Substitutions in a nanobody against a Chlorobiaceae DUF6794 protein

The nanobody covers a mostly helical surface of a DUF6794 domain-containing protein from Chlorobiaceae, where aliphatic and aromatic side chains lie among polar and charged ones. The target sequence may represent just one domain of that protein. All structures and binding effects here are computed rather than measured, and may be mistaken.

Target sequence: MPKKSHWPKTIKNATERIIAQMSEEDKRTLRGTNKEELAKFNFGMGVYIRNKFGLFDGNEALMKACALSQHGEIYNIFYGDDPDSAAGVIIEAVWKELKSAA

Starting nanobody: DVQLVESGGGLVQPGGSLRLSCAASGDILIYLISGWYRQAPGKQRELVATIIEGGKTNYADSVKGRFTISRDNAKNTVYLQMNSLRPEDTAVYYCNAKALTGLLKPRDYWGQGTLVTVSS

Numbering runs sequentially along each chain and follows no antibody scheme. Each round makes substitutions in the template, the best design so far, and is compared with it. Substitutions are always in the binder and come in pairs, so explanations for either one are inferences.

Round 1 changes lysine 98 to leucine and lysine 105 to arginine, both in CDR3. The first has no stable target contact, and the second grazes target Gly44. The variant ranks about level with the template and is not kept. Binder Leu98 makes no lasting contact, while Arg105 only brushes target Thr29 and Gly44, so both probably matter little in this pose.

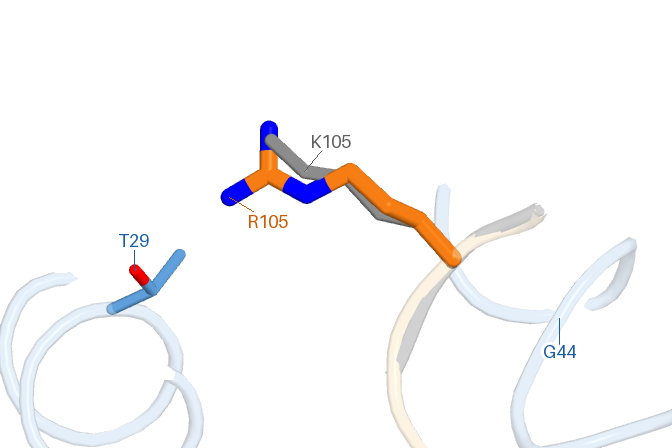
Lysine 105 to arginine near target Thr29 and Gly44, with the old side chain gray, the new one orange and target residues blue. Only one of the repeated predictions is pictured each time, with dashes for its possible hydrogen bonds; some don't hold up in repeat predictions, and the text doesn't count them.

Round 2 changes leucine 100 to threonine and arginine 107 to tyrosine in CDR3. The leucine rests on target Gly44, Val47 and Tyr48, and the arginine skims target Glu25 and Asp26. The modelled interaction gets much weaker, and no reliable pose emerges. Threonine may cover the nonpolar patch poorly, and losing a positive charge near acidic residues could add to the cost.

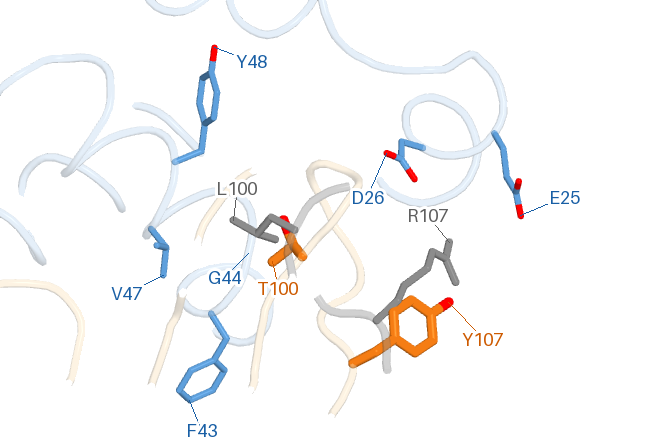
Leucine 100 to threonine and arginine 107 to tyrosine, with target Glu25, Asp26, Gly44, Val47 and Tyr48.

In round 3, leucine 29 to phenylalanine alters a CDR1 contact with target Tyr48. Leucine 104 to lysine replaces a CDR3 residue that lies against target Asp26, Thr29, Leu30 and Phe41 and shares a backbone hydrogen bond with Met45. The design ranks far lower and cannot be placed with confidence. Burying a charge beside leucine and phenylalanine is a likely penalty.

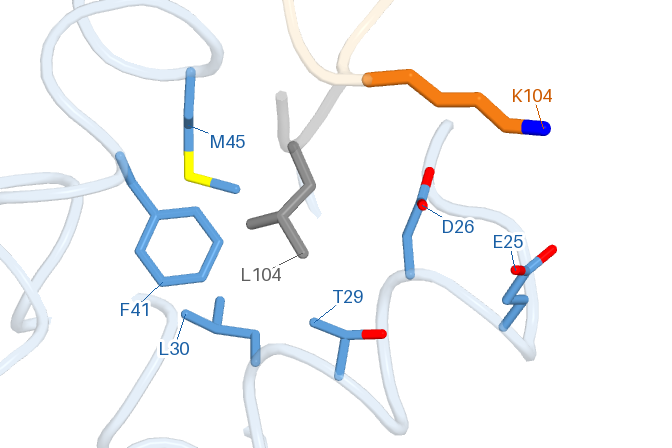
Leucine 104 to lysine among target Asp26, Thr29, Leu30 and Phe41.

Round 4 combines leucine 103 to tyrosine with lysine 105 to histidine in CDR3. The leucine contacts target Ile18, Gln21, Met22 and Tyr48 and bonds to the Met45 backbone, whereas the lysine hardly reaches Gly44. This pair ranks lower. Binder Tyr103 loses target Ile18 and the hydrogen bond, suggesting that a rigid ring sits less deeply here; the histidine remains peripheral.

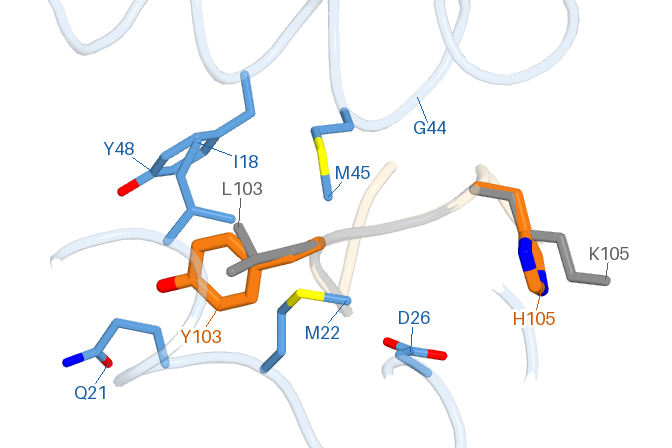
Leucine 103 to tyrosine and lysine 105 to histidine, with target Ile18, Gln21, Met22, Gly44 and Tyr48.

Round 5 changes leucine 32 to tyrosine, where CDR1 meets target Val47, and glycine 102 to tyrosine, where CDR3 passes lightly by target Asp26. The result is a much weaker modelled interaction with no dependable pose. Either ring could crowd the interface, and replacing glycine may also restrict the loop's shape.

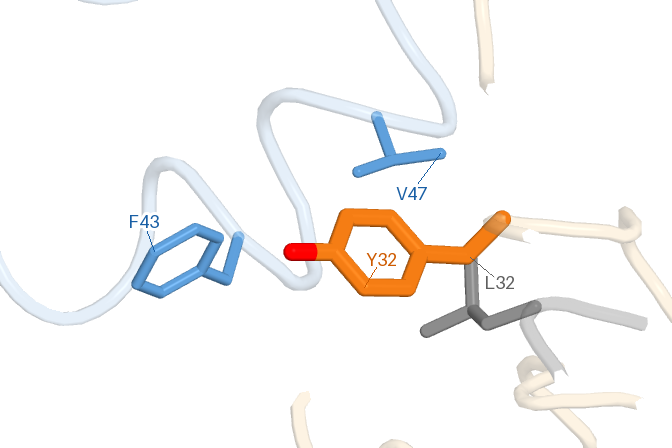
Leucine 32 to tyrosine beside target Phe43 and Val47.

Round 6 pairs tyrosine 31 to isoleucine, at a CDR1 position with no persistent contact, with leucine 103 to methionine, in the site lined by target Ile18, Gln21, Met22 and Tyr48. The variant ranks higher and becomes the template. Binder Met103 keeps those neighbours, adds packing against target Met45 and forms a backbone hydrogen bond to Asp26. Binder Leu32 gains target Phe43 and Gly44, and binder Ile33 also reaches Phe43. However, binder Leu100 leaves target Tyr48, and the backbone bonds to Met45 disappear. Flexible methionine may fit the site better, although binder Ile31, still out of contact, could help by reshaping CDR1.

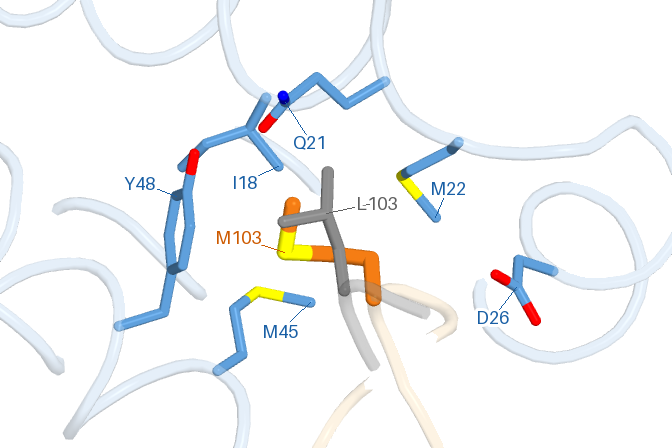
Leucine 103 to methionine among target Ile18, Gln21, Met22, Asp26, Met45 and Tyr48.

Round 7 introduces isoleucine 30 to valine in CDR1 and leucine 100 to glutamate. The isoleucine touches target Val47, Tyr48 and Asn51, and the leucine touches Gly44. The design ranks far below the template. The valine no longer reaches target Asn51, and the glutamate stays on Gly44, where its charge is probably poorly accommodated. A new salt bridge from binder Glu53 in CDR2 to target Arg50 does not compensate.

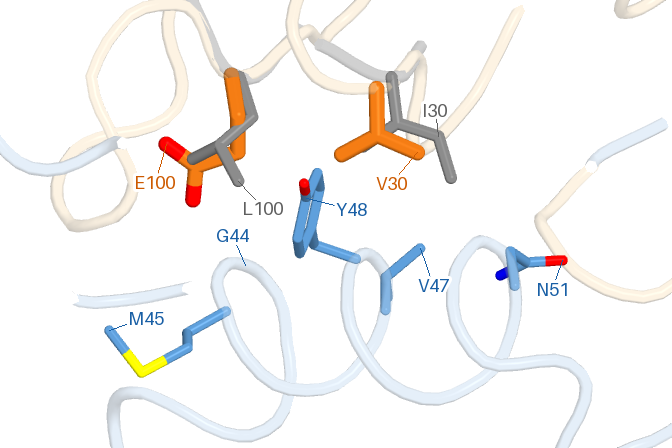
Isoleucine 30 to valine and leucine 100 to glutamate, with target Gly44, Val47, Tyr48 and Asn51.

Round 8 changes lysine 56 to arginine, in CDR2 and without a regular contact, and leucine 104 to isoleucine, against target Met22, Asp26, Thr29, Leu30 and Phe41. The modelled interaction gets stronger, and both substitutions enter the template. The arginine also stays clear, while the isoleucine keeps every neighbour except target Leu30. The contacts do not explain the gain, though branching nearer the backbone might steady the loop.

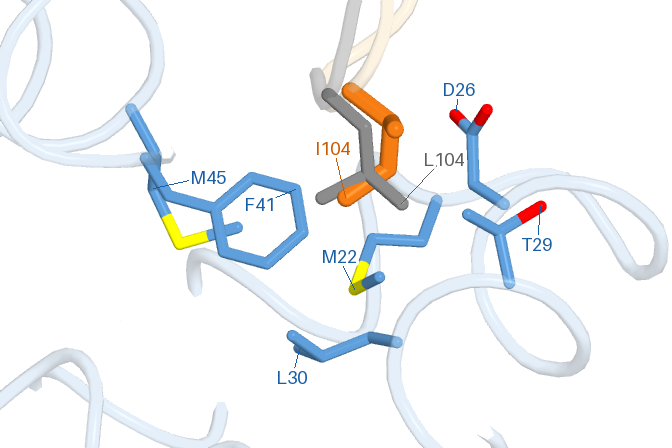
Leucine 104 to isoleucine among target Met22, Asp26, Thr29, Leu30 and Phe41.

Round 9 makes the substitutions isoleucine 30 to tyrosine, over target Val47, Tyr48 and Asn51, and glycine 55 to aspartate, at a CDR2 position with no steady partner. Ranking higher, this design takes over as the template. The tyrosine extends to target Lys52, while the aspartate stays out of contact. Binder Glu53 gives up packing on target Asn51 but forms a salt bridge with Arg50. Binder Ile104 picks up target Leu30, and binder Pro106 regains Phe43. A ring with a polar tip plausibly suits this mixed surface, but its contribution is not isolated.

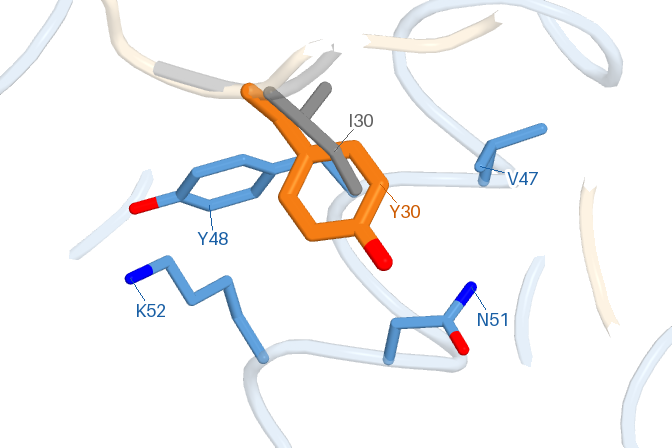
Isoleucine 30 to tyrosine beside target Val47, Tyr48, Asn51 and Lys52.

Round 10 changes lysine 98 to leucine, now next to target Phe43, and isoleucine 104 to leucine, amid target Met22, Asp26, Thr29, Leu30 and Phe41. The modelled interaction weakens greatly. Binder Leu98 holds on to target Phe43, but Leu104 loses Met22 and Leu30, and some CDR1 and CDR2 packing goes too. Together with rounds 1 and 8, this suggests a preference for isoleucine at 104.

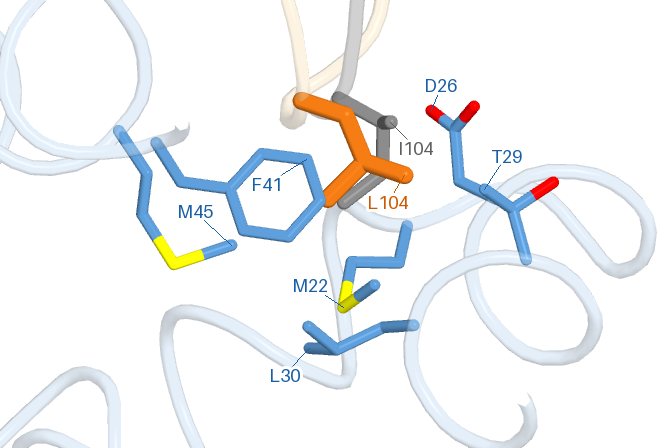
Isoleucine 104 to leucine, with target Met22, Asp26, Thr29, Leu30 and Phe41.

Round 11 changes tyrosine 30 to leucine and leucine 32 to glycine. The tyrosine spans target Val47, Tyr48, Asn51 and Lys52, and the leucine covers Phe43, Gly44 and Val47. The variant ranks much lower, and its pose is uncertain. Glycine presumably leaves a nonpolar gap and loosens CDR1.

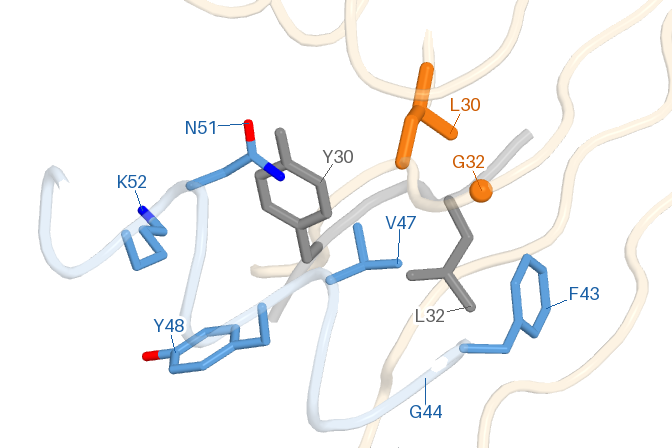
Tyrosine 30 to leucine and leucine 32 to glycine, laid onto the template's pose beside target Phe43, Val47, Tyr48 and Lys52.

In round 12, leucine 29 to arginine affects packing on target Gln21 and Tyr48. Glutamate 53 to glutamine alters a residue that touches target Val47, pairs with Arg50 and hydrogen-bonds to Asn51. A far weaker modelled interaction follows. The arginine keeps target Tyr48 and gains hydrogen bonds to Gln21, but the glutamine has no stable contact and CDR1 packing thins. The new bonds apparently cannot offset the lost salt bridge and packing.

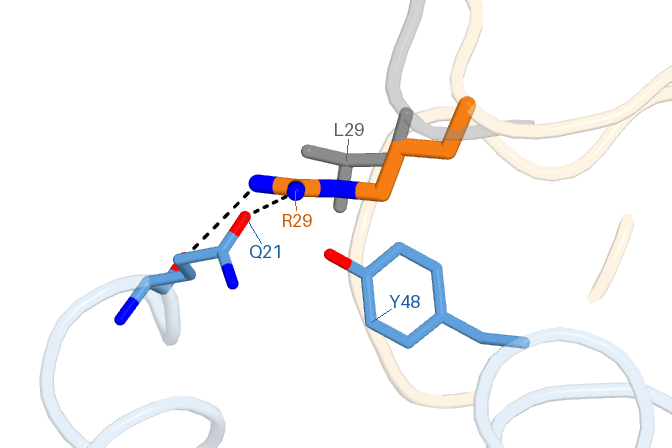
Leucine 29 to arginine near target Gln21 and Tyr48.

Round 13 couples tyrosine 30 to phenylalanine, on target Val47, Tyr48, Asn51 and Lys52, with methionine 103 to leucine, against target Ile18, Gln21, Met22, Met45 and Tyr48. It ranks lower than the template. The phenylalanine loses target Tyr48 and Lys52, and the leucine loses both methionines while keeping the backbone bond to Asp26. Reduced reach at either site could be responsible.

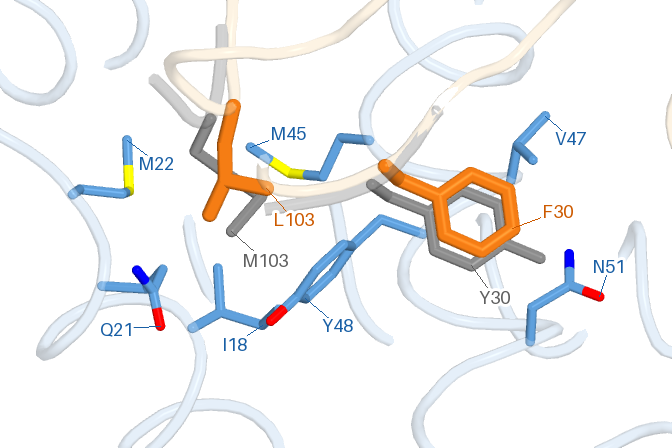
Tyrosine 30 to phenylalanine and methionine 103 to leucine, with target Met22, Met45, Val47, Tyr48 and Asn51.

Round 14 changes leucine 32 to threonine, over target Phe43, Gly44 and Val47, and isoleucine 104 to methionine, in the site between target Met22 and Phe41. The design ranks far lower. The threonine retains only target Val47, the methionine loses Met22, and binder Ile33 and Lys98 both leave Phe43. Uncovering that aromatic ring is a plausible cost.

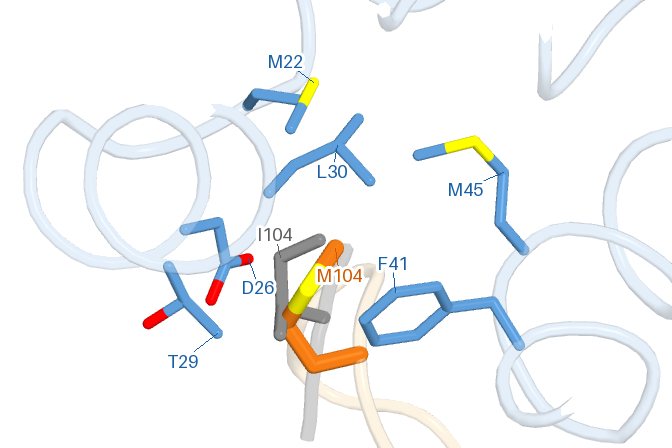
Isoleucine 104 to methionine among target Met22, Thr29, Leu30 and Phe41.

Round 15 tests leucine 32 to aspartate, on the same Phe43 patch, with leucine 100 to methionine, against target Gly44. The modelled interaction is much weaker. Although the methionine adds target Tyr48, the aspartate keeps only Val47, and binder Ile33 and Lys98 again lose Phe43. A short polar residue seems ill suited to this nonpolar surface.

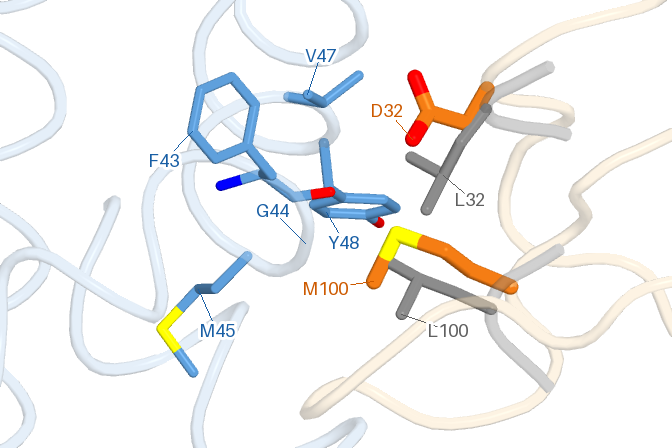
Leucine 32 to aspartate and leucine 100 to methionine, with target Phe43, Gly44, Val47 and Tyr48.

Round 16 changes leucine 100 to glycine, at target Gly44, and isoleucine 104 to histidine, beside target Met22, Asp26, Thr29, Leu30 and Phe41. The variant ranks much lower and has no trustworthy pose. Removing one nonpolar side chain and making another polar probably undermines the hold of CDR3.

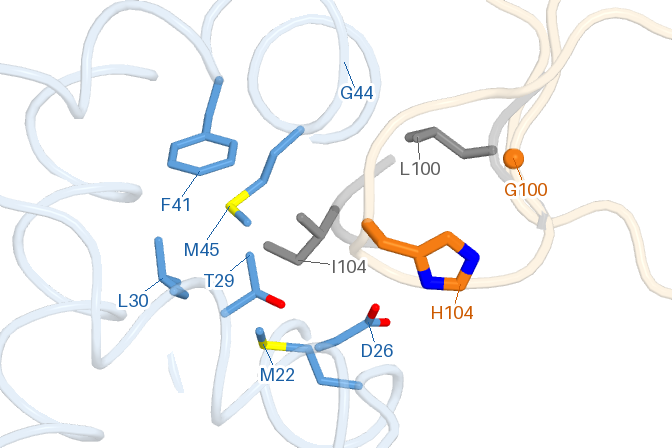
Leucine 100 to glycine and isoleucine 104 to histidine, laid onto the template's pose near target Met22, Leu30, Phe41 and Gly44.

Round 17 joins tyrosine 30 to leucine, along the target stretch from Val47 to Lys52, with methionine 103 to proline, where the binder packs around target Met45 and bonds to Asp26. The modelled interaction becomes far weaker. The leucine loses target Tyr48 and Lys52, and the proline loses Met45 and the hydrogen bond. Proline's lack of a backbone amide hydrogen may account for the missing bond.

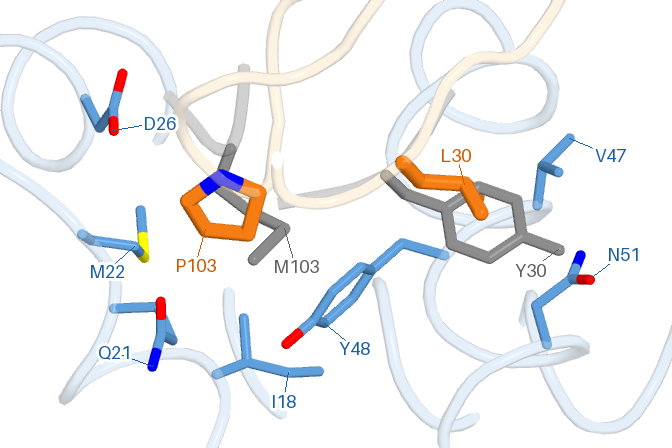
Tyrosine 30 to leucine and methionine 103 to proline, with target Ile18, Met22, Asp26, Val47 and Tyr48.

Round 18 changes tyrosine 30 to isoleucine, over target Val47, Tyr48, Asn51 and Lys52, and isoleucine 33 to tryptophan, on target Phe43. The ranking is essentially unchanged, and the template stays. Binder Ile30 keeps all but target Asn51, and Trp33 still meets Phe43. Either both are tolerated or their effects cancel, so tyrosine is not essential in this combination.

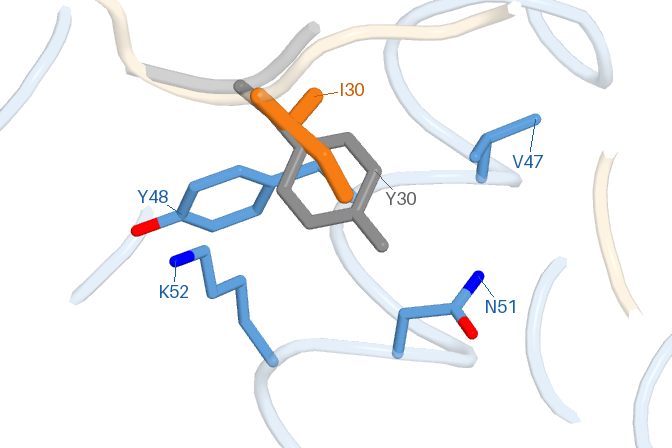
Tyrosine 30 to isoleucine beside target Val47, Tyr48, Asn51 and Lys52.

The best design overall comes from round 9 and carries Tyr30, Ile31, Asp55, Arg56, Met103 and Ile104. It ranks far higher than the starting nanobody, and its interface is predicted with confidence.

Final nanobody: DVQLVESGGGLVQPGGSLRLSCAASGDILYILISGWYRQAPGKQRELVATIIEGDRTNYADSVKGRFTISRDNAKNTVYLQMNSLRPEDTAVYYCNAKALTGMIKPRDYWGQGTLVTVSS

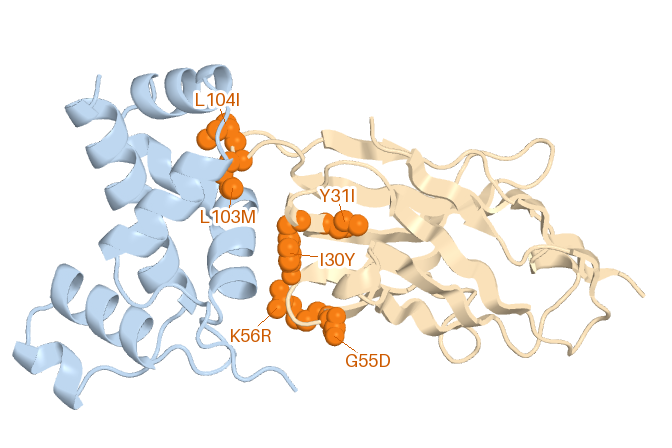
The final complex, with the target pale blue, the binder pale orange and side chains that differ from the start as orange spheres.

The predictions favor a binder that presents closely fitting nonpolar side chains from CDR3 and CDR1. In CDR3, they favor flexible methionine at 103, among target Ile18, Met22, Met45 and Tyr48, isoleucine at 104, against target Met22, Leu30 and Phe41, and leucine at 100, over target Gly44. In CDR1, they favor leucine at 32 on target Phe43 and Val47, and a side chain at 30 that reaches target Tyr48 and Lys52, as tyrosine does and isoleucine can alongside binder Trp33. Binder Leu29 covers target Tyr48, binder Ile33, Lys98 and Pro106 surround Phe43, and binder Glu53 offers a negative charge to target Arg50.

With the caution that every substitution has a partner, the predictions argue against charged or polar residues at binder positions 32, 100 and 104, glycine at 32 or 100, tyrosine or proline at 103, and loss of the charge at 53.